# A nanobody against Mesorhizobium nucleoside-diphosphate kinase

The surface this nanobody covers on Mesorhizobium nucleoside-diphosphate kinase spans several strands and their neighboring loops and helices. It presents hydrophobic side chains alongside arginines and other polar groups.

Target sequence: MNTVPRLTTKDYAILETMLDRCCGRGDPMEPLLRRKLGAALVRFREDIEADVVTLNSRVVFRVDDGAPLTRILVQGEIRALVGMTIPIGVPRGLSMLGHRAGDTVAVAKQDGSAEHLFIEAIAFQPEAAQRRVAHSHVAGRTGAPFLRLVSSSNIPVRPASIPPPAIARNGPDDDPGPSAA

Starting nanobody: QVQLQESGGGLVQAGGSLRLSCAASGGTFRILAMAWFRQAPGKAREFAAGIFAADDFTDYEDSVKGRFTISRDNAKNTMYLQMNSLKPEDTAVYYCAALAAKYGDEDGGGTDLSYWGKGTQVTVSS

Co-folded model of the target and the binder:
Amino acid sequence: MNTVPRLTTKDYAILETMLDRCCGRGDPMEPLLRRKLGAALVRFREDIEADVVTLNSRVVFRVDDGAPLTRILVQGEIRALVGMTIPIGVPRGLSMLGHRAGDTVAVAKQDGSAEHLFIEAIAFQPEAAQRRVAHSHVAGRTGAPFLRLVSSSNIPVRPASIPPPAIARNGPDDDPGPSAA
Amino acid sequence: QVQLQESGGGLVQAGGSLRLSCAASGGTFRILAMAWFRQAPGKAREFAAGIFAADDFTDYEDSVKGRFTISRDNAKNTMYLQMNSLKPEDTAVYYCAALAAKYGDEDGGGTDLSYWGKGTQVTVSS
């Protein structure tokens, strides 16, 4: 399926940062990141369609007609909570990011074959949940007028202020948790 | 930074029940999910039960479905695991885990972080 991915400005900036960090190392994620970024239509978070997979969405999907899996897409490290999360830094997570419920995405496996992920549902999307809160809180008034211009969301937003990860851990190594051994 | 403290472990006869608690404290992080993992002697740590913070949706490993129930009390910042009909193969160290996003900016950015407790021993005698 050749659907065009839709990325929020936030998710796009995060993928750009990830690409910058993997450049020049022969990282197998580099060509996947370049493809995703090159194909994407960019949306403001306020305008992203509710059935699009975004960072921190909880997605129900199937691999090759298997049993449904439910995972939260996370930016985090390879040691994310296995069984509940899927990192956008691995092929399955990156491939689903920006696609919609009803889409099927192909993911290359290490043996050269492909698996197909059918995105069955978006069980929770943070952007949609925030719109529901904002609607109930701000009765008929908005404080950010340019956020209503959906057609302008195709312009890439590259804020210099996209924050680097500000985490307690400063190395690529394990967290200081004792159970990580 | 988030700190997780487990309690409620102990020795119990097969068929018995225990309730584990995991209190979360510290930090200004947003919790996305919490879970119980367990590690039997000589085995890898494995997922047992999880709960998603946004809607309290729960998921369970097949071997514990129908016997274990995970829940949260947001007022107490505490997650629970009610374990019923315990079997000797449930003997393990049980770890509380949390996935958190750092509060950071208006775009909802931030690095997702995993946090782990020190574990609590559950021993089920036959």

All structures and binding outcomes here are computed predictions, and none comes from an experiment. Residues are numbered sequentially along each chain, without an antibody numbering scheme.

At the start, the binder's CDR2 lies against target Arg58, Thr70, Ile72, Met84 and Phe124, while its framework covers target Leu81 and Met84. CDR3 reaches target Arg45, Val74, Gln75 and Leu81. Each variant is made from the running best and compared with it.

## CDR3 and its polar surroundings

Q: Binder Gly109 in CDR3 grazes target Lys10. What does Gly109→Thr do?

A: Predicted binding is essentially unchanged, and the swap is dropped. Threonine only brushes target Ile14 and Gln75, while binder Trp116 loses its contact with target Leu81 as the pose shifts.

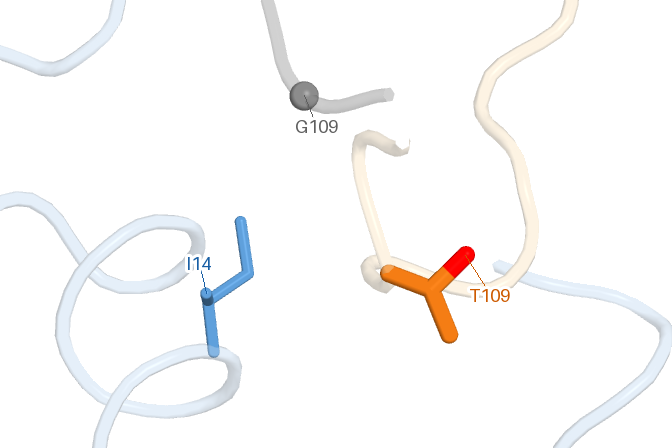
Gly109→Thr near target Ile14, with the old side chain gray, the new one orange and the target blue. In every panel, a dashed line is a polar contact in that particular model; the text goes by what most predictions agree on, which may be fewer bonds.

Q: Binder Asp105 in CDR3 has no consistent partner on the target. How does Asp105→Thr fare?

A: It scores level with the starting design, which stays. Threonine finds no partner either, suggesting that this position contributes little. Elsewhere, binder Phe57 leaves target Arg58.

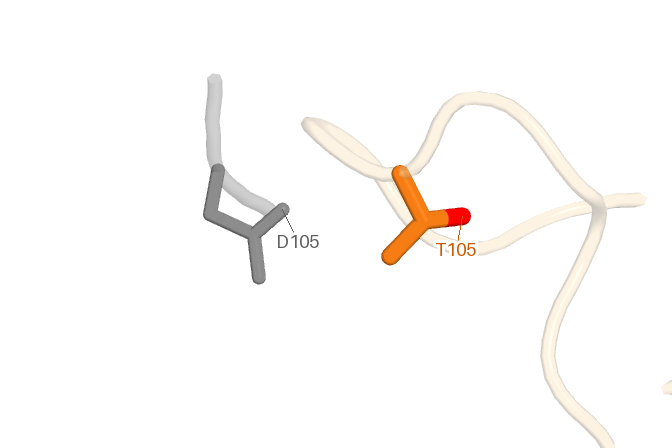
Asp105→Thr, with no target residue near enough to draw.

Q: Binder Asp112 in CDR3 rests on target Val74 and hydrogen-bonds to the backbone of target Gln75. What follows from Asp112→Leu?

A: The swap is predicted to strengthen binding greatly, giving a new running best. Leucine lies against target Asn56, which also gains hydrogen bonds from the backbones of binder Gly108 and Gly110. Binder Ala33, Phe57 and Leu99 lose packing on target Met84, Arg58 and Leu81, respectively. Removing a charge that is costly to bury may let the loop settle around target Asn56, outweighing those losses.

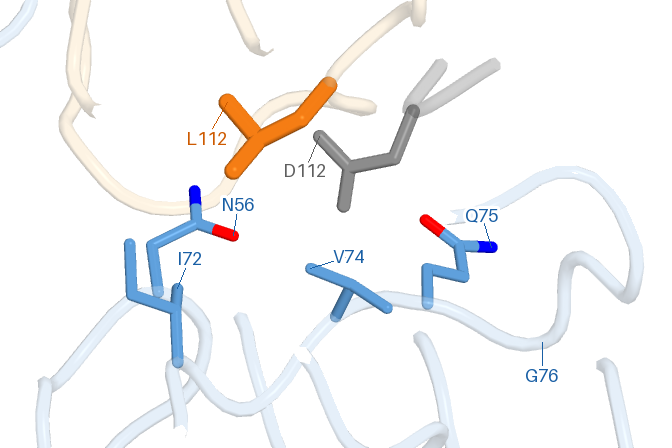
Asp112→Leu among target Asn56, Ile72, Val74 and Gln75.

Q: Binder Ser114 in CDR3 hydrogen-bonds to the backbone of target Arg79. What is the effect of Ser114→Ala?

A: It is computed to be about neutral, so serine stays. Alanine lacks the hydroxyl but meets target Leu81, perhaps trading a polar contact for a comparable nonpolar one.

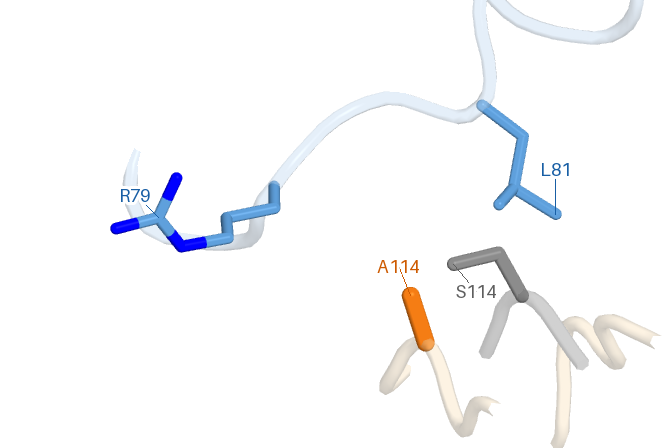
Ser114→Ala beside target Arg79 and Leu81.

Q: Binder Tyr103 in CDR3 makes no lasting target contact. How does Tyr103→Leu compare?

A: The variant scores about the same and is set aside. Leucine is equally unengaged, which probably explains the indifference, although binder Ser114 now touches target Leu81.

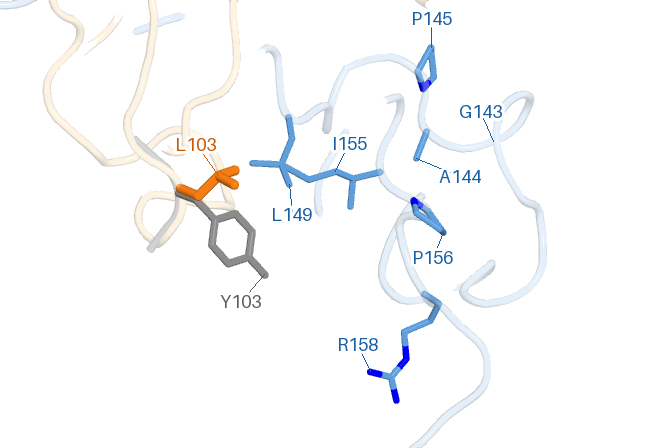
Tyr103→Leu near target Pro145, Leu149 and Arg158.

## The hydrophobic patch and its border

Q: Binder Ala33 in CDR1 lightly touches target Ile72 and Met84, and binder Gly50 in CDR2 grazes the same methionine. Binder Leu112 rests on target Asn56. What do Ala33→Phe, Gly50→Asp and Leu112→Tyr do together?

A: They are predicted to destabilize the complex severely and are discarded. No reliable pose emerges, so the new contacts are unknown. Crowding by the rings or a charge beside target Met84 could be responsible, but no swap can be singled out.

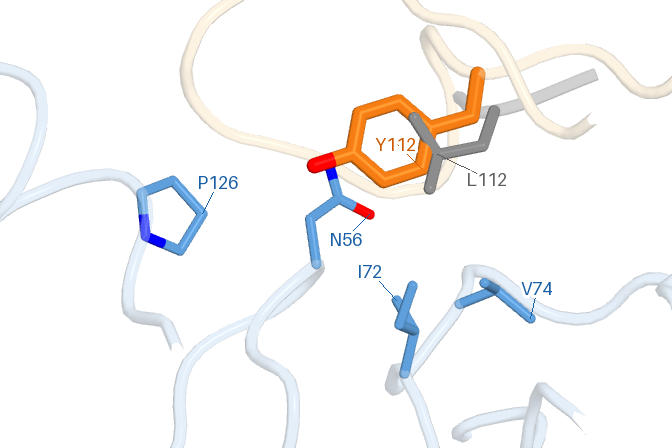
Leu112→Tyr laid onto the earlier pose, near target Asn56, Ile72, Val74 and Pro126.

Q: Binder Phe52 in CDR2 sits against target Arg58, Thr70, Ile72 and Met84. What happens with Phe52→Met?

A: This variant scores far below the running best, so phenylalanine stays. The binder can no longer be placed with confidence. A flat, rigid ring probably spans this patch better than a flexible chain, even a hydrophobic one.

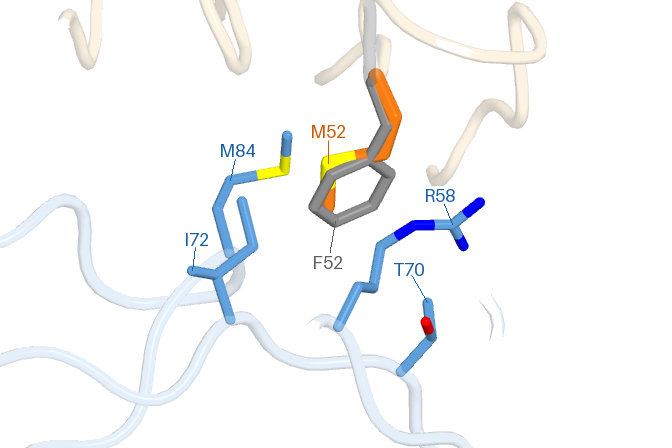
Phe52→Met laid onto the earlier pose, with target Arg58, Thr70, Ile72 and Met84.

Q: The backbone of binder Gly108 in CDR3 hydrogen-bonds to target Asn56. What comes of Gly108→Leu?

A: The swap is computed to be favorable and is carried forward. In the shifted pose, leucine only skims target Asn56 and Pro126, so its contacts do not explain the gain.

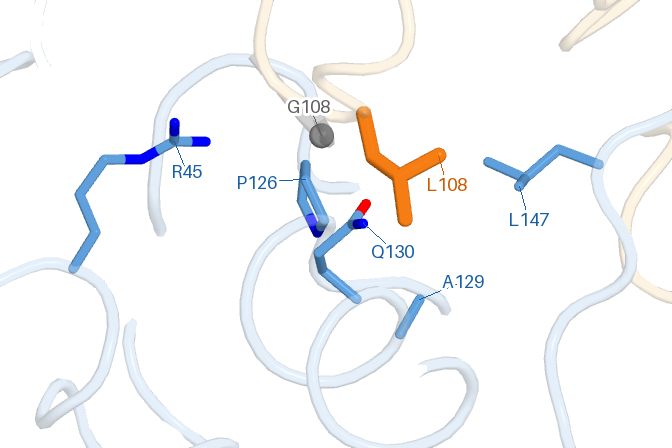
Gly108→Leu near target Arg45, Pro126, Ala129 and Gln130.

Q: Binder Ile31 in CDR1 has no regular partner, and binder Phe52 covers target Arg58, Thr70, Ile72 and Met84. Binder Leu108 skims target Asn56 and Pro126. How do Ile31→Trp, Phe52→Met and Leu108→Phe fare?

A: The combination is predicted to weaken binding sharply and is dropped. Tryptophan remains unengaged, and methionine misses target Thr70. Binder Phe108 lies on target Phe124 and Pro126, with a backbone hydrogen bond to target Asn56. Phe52→Met is the likeliest cause, given its effect alone, while the other swaps remain unresolved.

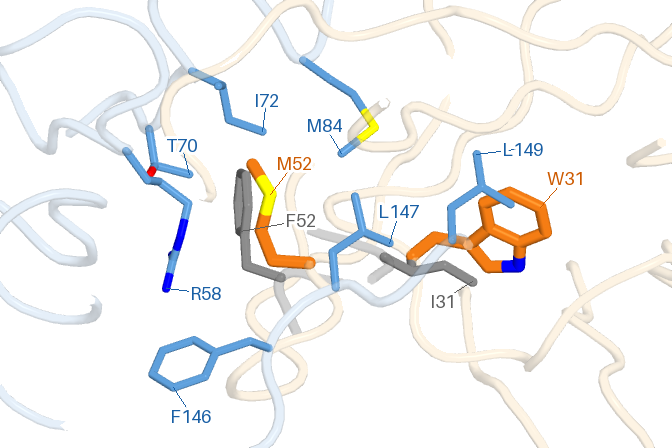
Phe52→Met and Ile31→Trp with target Arg58, Thr70, Ile72, Met84 and Phe146.

Q: Binder Ile31 still lacks a partner, binder Asp55 in CDR2 forms a salt bridge with target Arg58, and binder Leu99 in CDR3 contacts target Ile72, Ile78 and Leu81. What about Ile31→Leu, Asp55→Tyr and Leu99→Met?

A: Together they are computed to be highly unfavorable, and none is kept. There is no dependable pose to inspect. Losing the salt bridge or disturbing the leucine's fit is a plausible cause, but the effects cannot be separated.

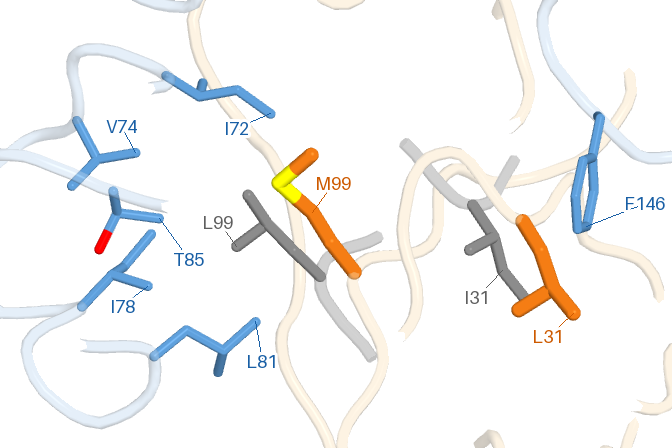
Leu99→Met and Ile31→Leu laid onto the earlier pose, with target Ile72, Ile78, Leu81 and Phe146.

## Around target Phe124 and the basic side chains

Q: The backbone of binder Gly109 now hydrogen-bonds to target Lys10 and Asn56. What does Gly109→Thr do in this setting?

A: It is predicted to stabilize the complex and joins the running best. Threonine presses against target Lys10 and Arg45. Binder Asp107 trades its salt bridge with that arginine for a backbone hydrogen bond and meets target Gln130, while binder Met34 reaches target Phe146. The same swap is neutral in the starting design, so the intervening changes may have brought new partners within reach.

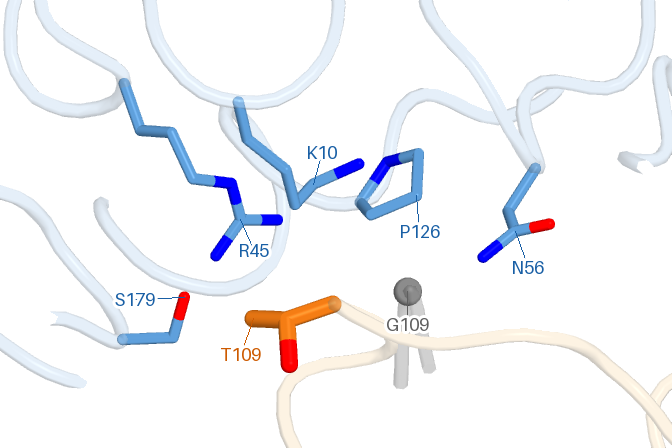
Gly109→Thr among target Lys10, Arg45, Asn56 and Pro126.

Q: Binder Ala54 in CDR2 leans on target Phe124. How does Ala54→Val compare?

A: Predicted binding hardly moves, and alanine stays. Valine touches the same ring, apparently gaining little from its extra bulk, and binder Arg72 loses contact with target Phe146.

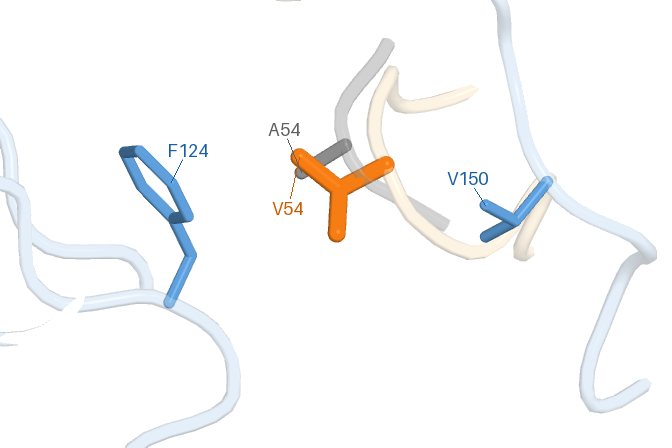
Ala54→Val beside target Phe124 and Val150.

Q: Binder Leu113 in CDR3 has no persistent target contact. What results from Leu113→Asp?

A: It scores on a par with the running best and is not kept. Aspartate also lacks a partner, so its charge probably goes unused. Binder Met34 and Arg72 both leave target Phe146.

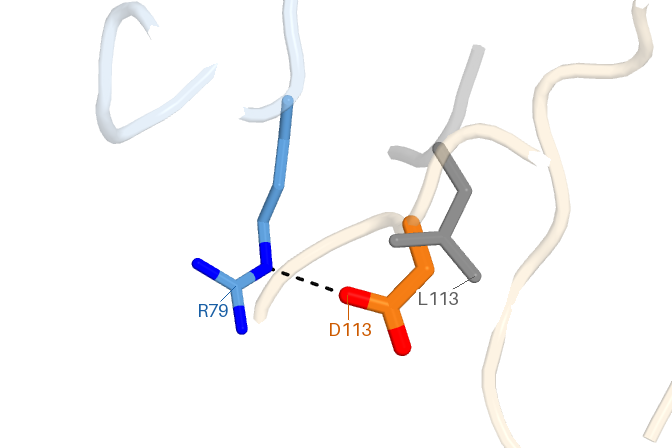
Leu113→Asp near target Arg79.

Q: Binder Leu32 in CDR1 brushes target Asn56 and Ile72, binder Ala54 leans on target Phe124, and binder Leu113 is unengaged. What do Leu32→Arg, Ala54→Asn and Leu113→Asp do together?

A: The variant scores above the running best and replaces it. Binder Arg32 hydrogen-bonds to the backbone of target Asn56 and lies along target Ile72 and Phe124. Binder Asn54 keeps the contact with that ring and adds hydrogen bonds to target Arg58 and the backbone of target Ala123. Binder Asp113 meets target Arg79.

Binder Asp107 also regains its salt bridge with target Arg45, and binder Leu108 moves from target Asn56 to target Ala129 and Gln130. Combining hydrogen bonds with packing may explain the gain. Leu113→Asp is neutral alone, but each swap's share here is unknown.

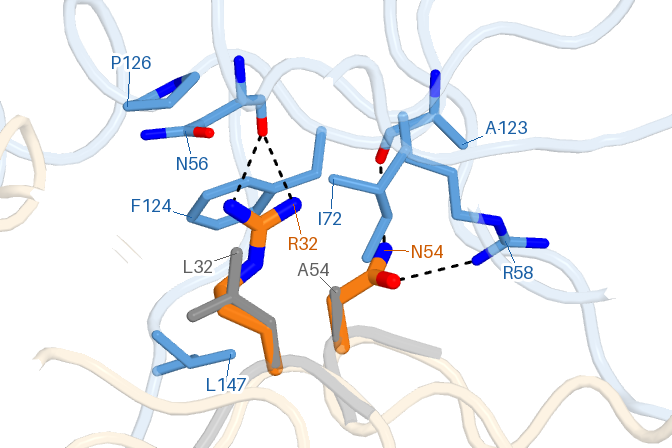
Leu32→Arg and Ala54→Asn among target Asn56, Arg58, Ile72, Ala123 and Phe124.

Q: Binder Phe52 covers target Arg58, Thr70, Ile72 and Met84, binder Asp55 pairs with that arginine, and binder Leu112 rests on target Asn56. What follows from Phe52→Met, Asp55→Gln and Leu112→Met?

A: Binding is predicted to weaken greatly, so the running best stands. Both methionines keep their predecessors' partners, but glutamine disengages. Binder Asp56 takes over the salt bridge, and binder Asn54 loses target Ala123 and Phe124. The missing aromatic ring is again a likely contributor, possibly compounded by the rearranged CDR2.

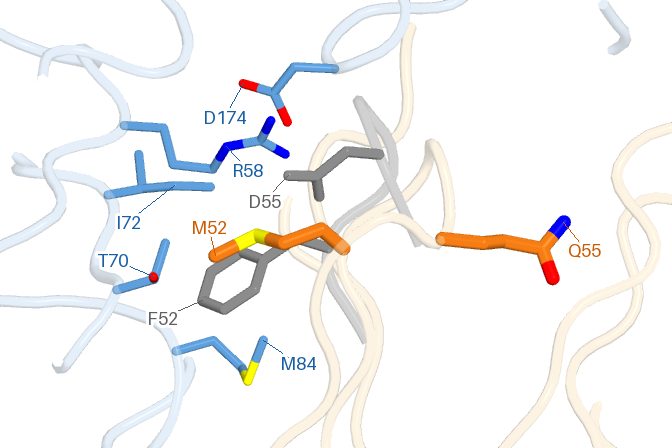
Phe52→Met and Asp55→Gln with target Arg58, Thr70, Ile72 and Met84.

Q: Binder Thr109 now hydrogen-bonds to target Arg45 and, through its backbone, to target Lys10. It also touches target Pro126 and Glu127. What does Thr109→Gly do?

A: The reversal is computed to make little difference, and threonine stays. Glycine's backbone bonds to target Lys10 and Asn56, which may compensate for the lost side chain.

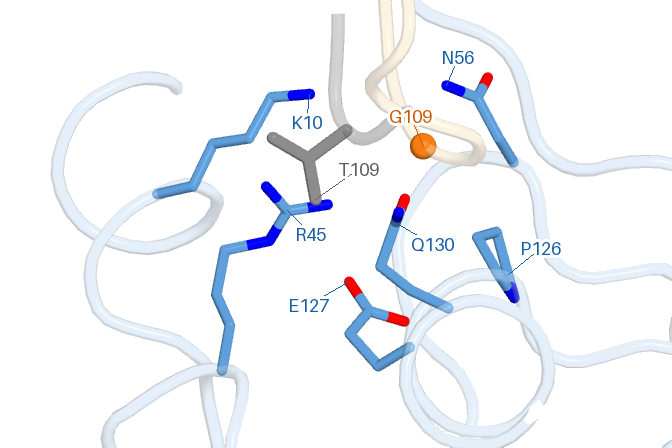
Thr109→Gly among target Lys10, Arg45, Asn56, Pro126 and Glu127.

## The whole interface

The overall best design carries Leu32→Arg, Ala54→Asn, Gly108→Leu, Gly109→Thr, Asp112→Leu and Leu113→Asp. It scores far above the start, and its interface is predicted with confidence.

Final nanobody: QVQLQESGGGLVQAGGSLRLSCAASGGTFRIRAMAWFRQAPGKAREFAAGIFANDDFTDYEDSVKGRFTISRDNAKNTMYLQMNSLKPEDTAVYYCAALAAKYGDEDLTGTLDSYWGKGTQVTVSS

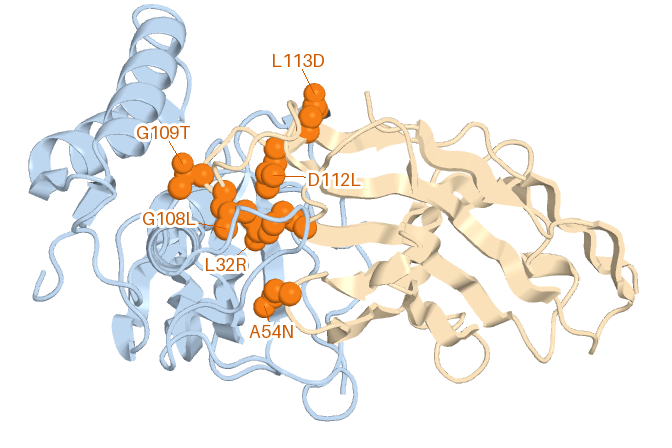
The final complex, with the target pale blue, the binder pale orange and side chains that differ from the start as orange spheres.

The predictions favor an aromatic ring at binder position 52, over target Arg58, Thr70, Ile72 and Met84. Binder Phe37, Phe47 and Leu99 extend the hydrophobic cover across target Leu81 and Met84, and binder Asp55 pairs with target Arg58, although none of these four is varied alone.

In CDR3, the predictions favor leucine over aspartate at 112, beside target Asn56, and leucine over glycine at 108. Threonine at 109 helps in only one of the settings tried. Binder Arg32, Asn54 and Asp113 are favored as a group, while the single swaps at 103, 105 and 114 offer little.

The predictions argue most directly against methionine at 52. They also disfavor the combination of bulky rings at 33 and 112 with aspartate at 50, and the combinations that remove the acid at 55.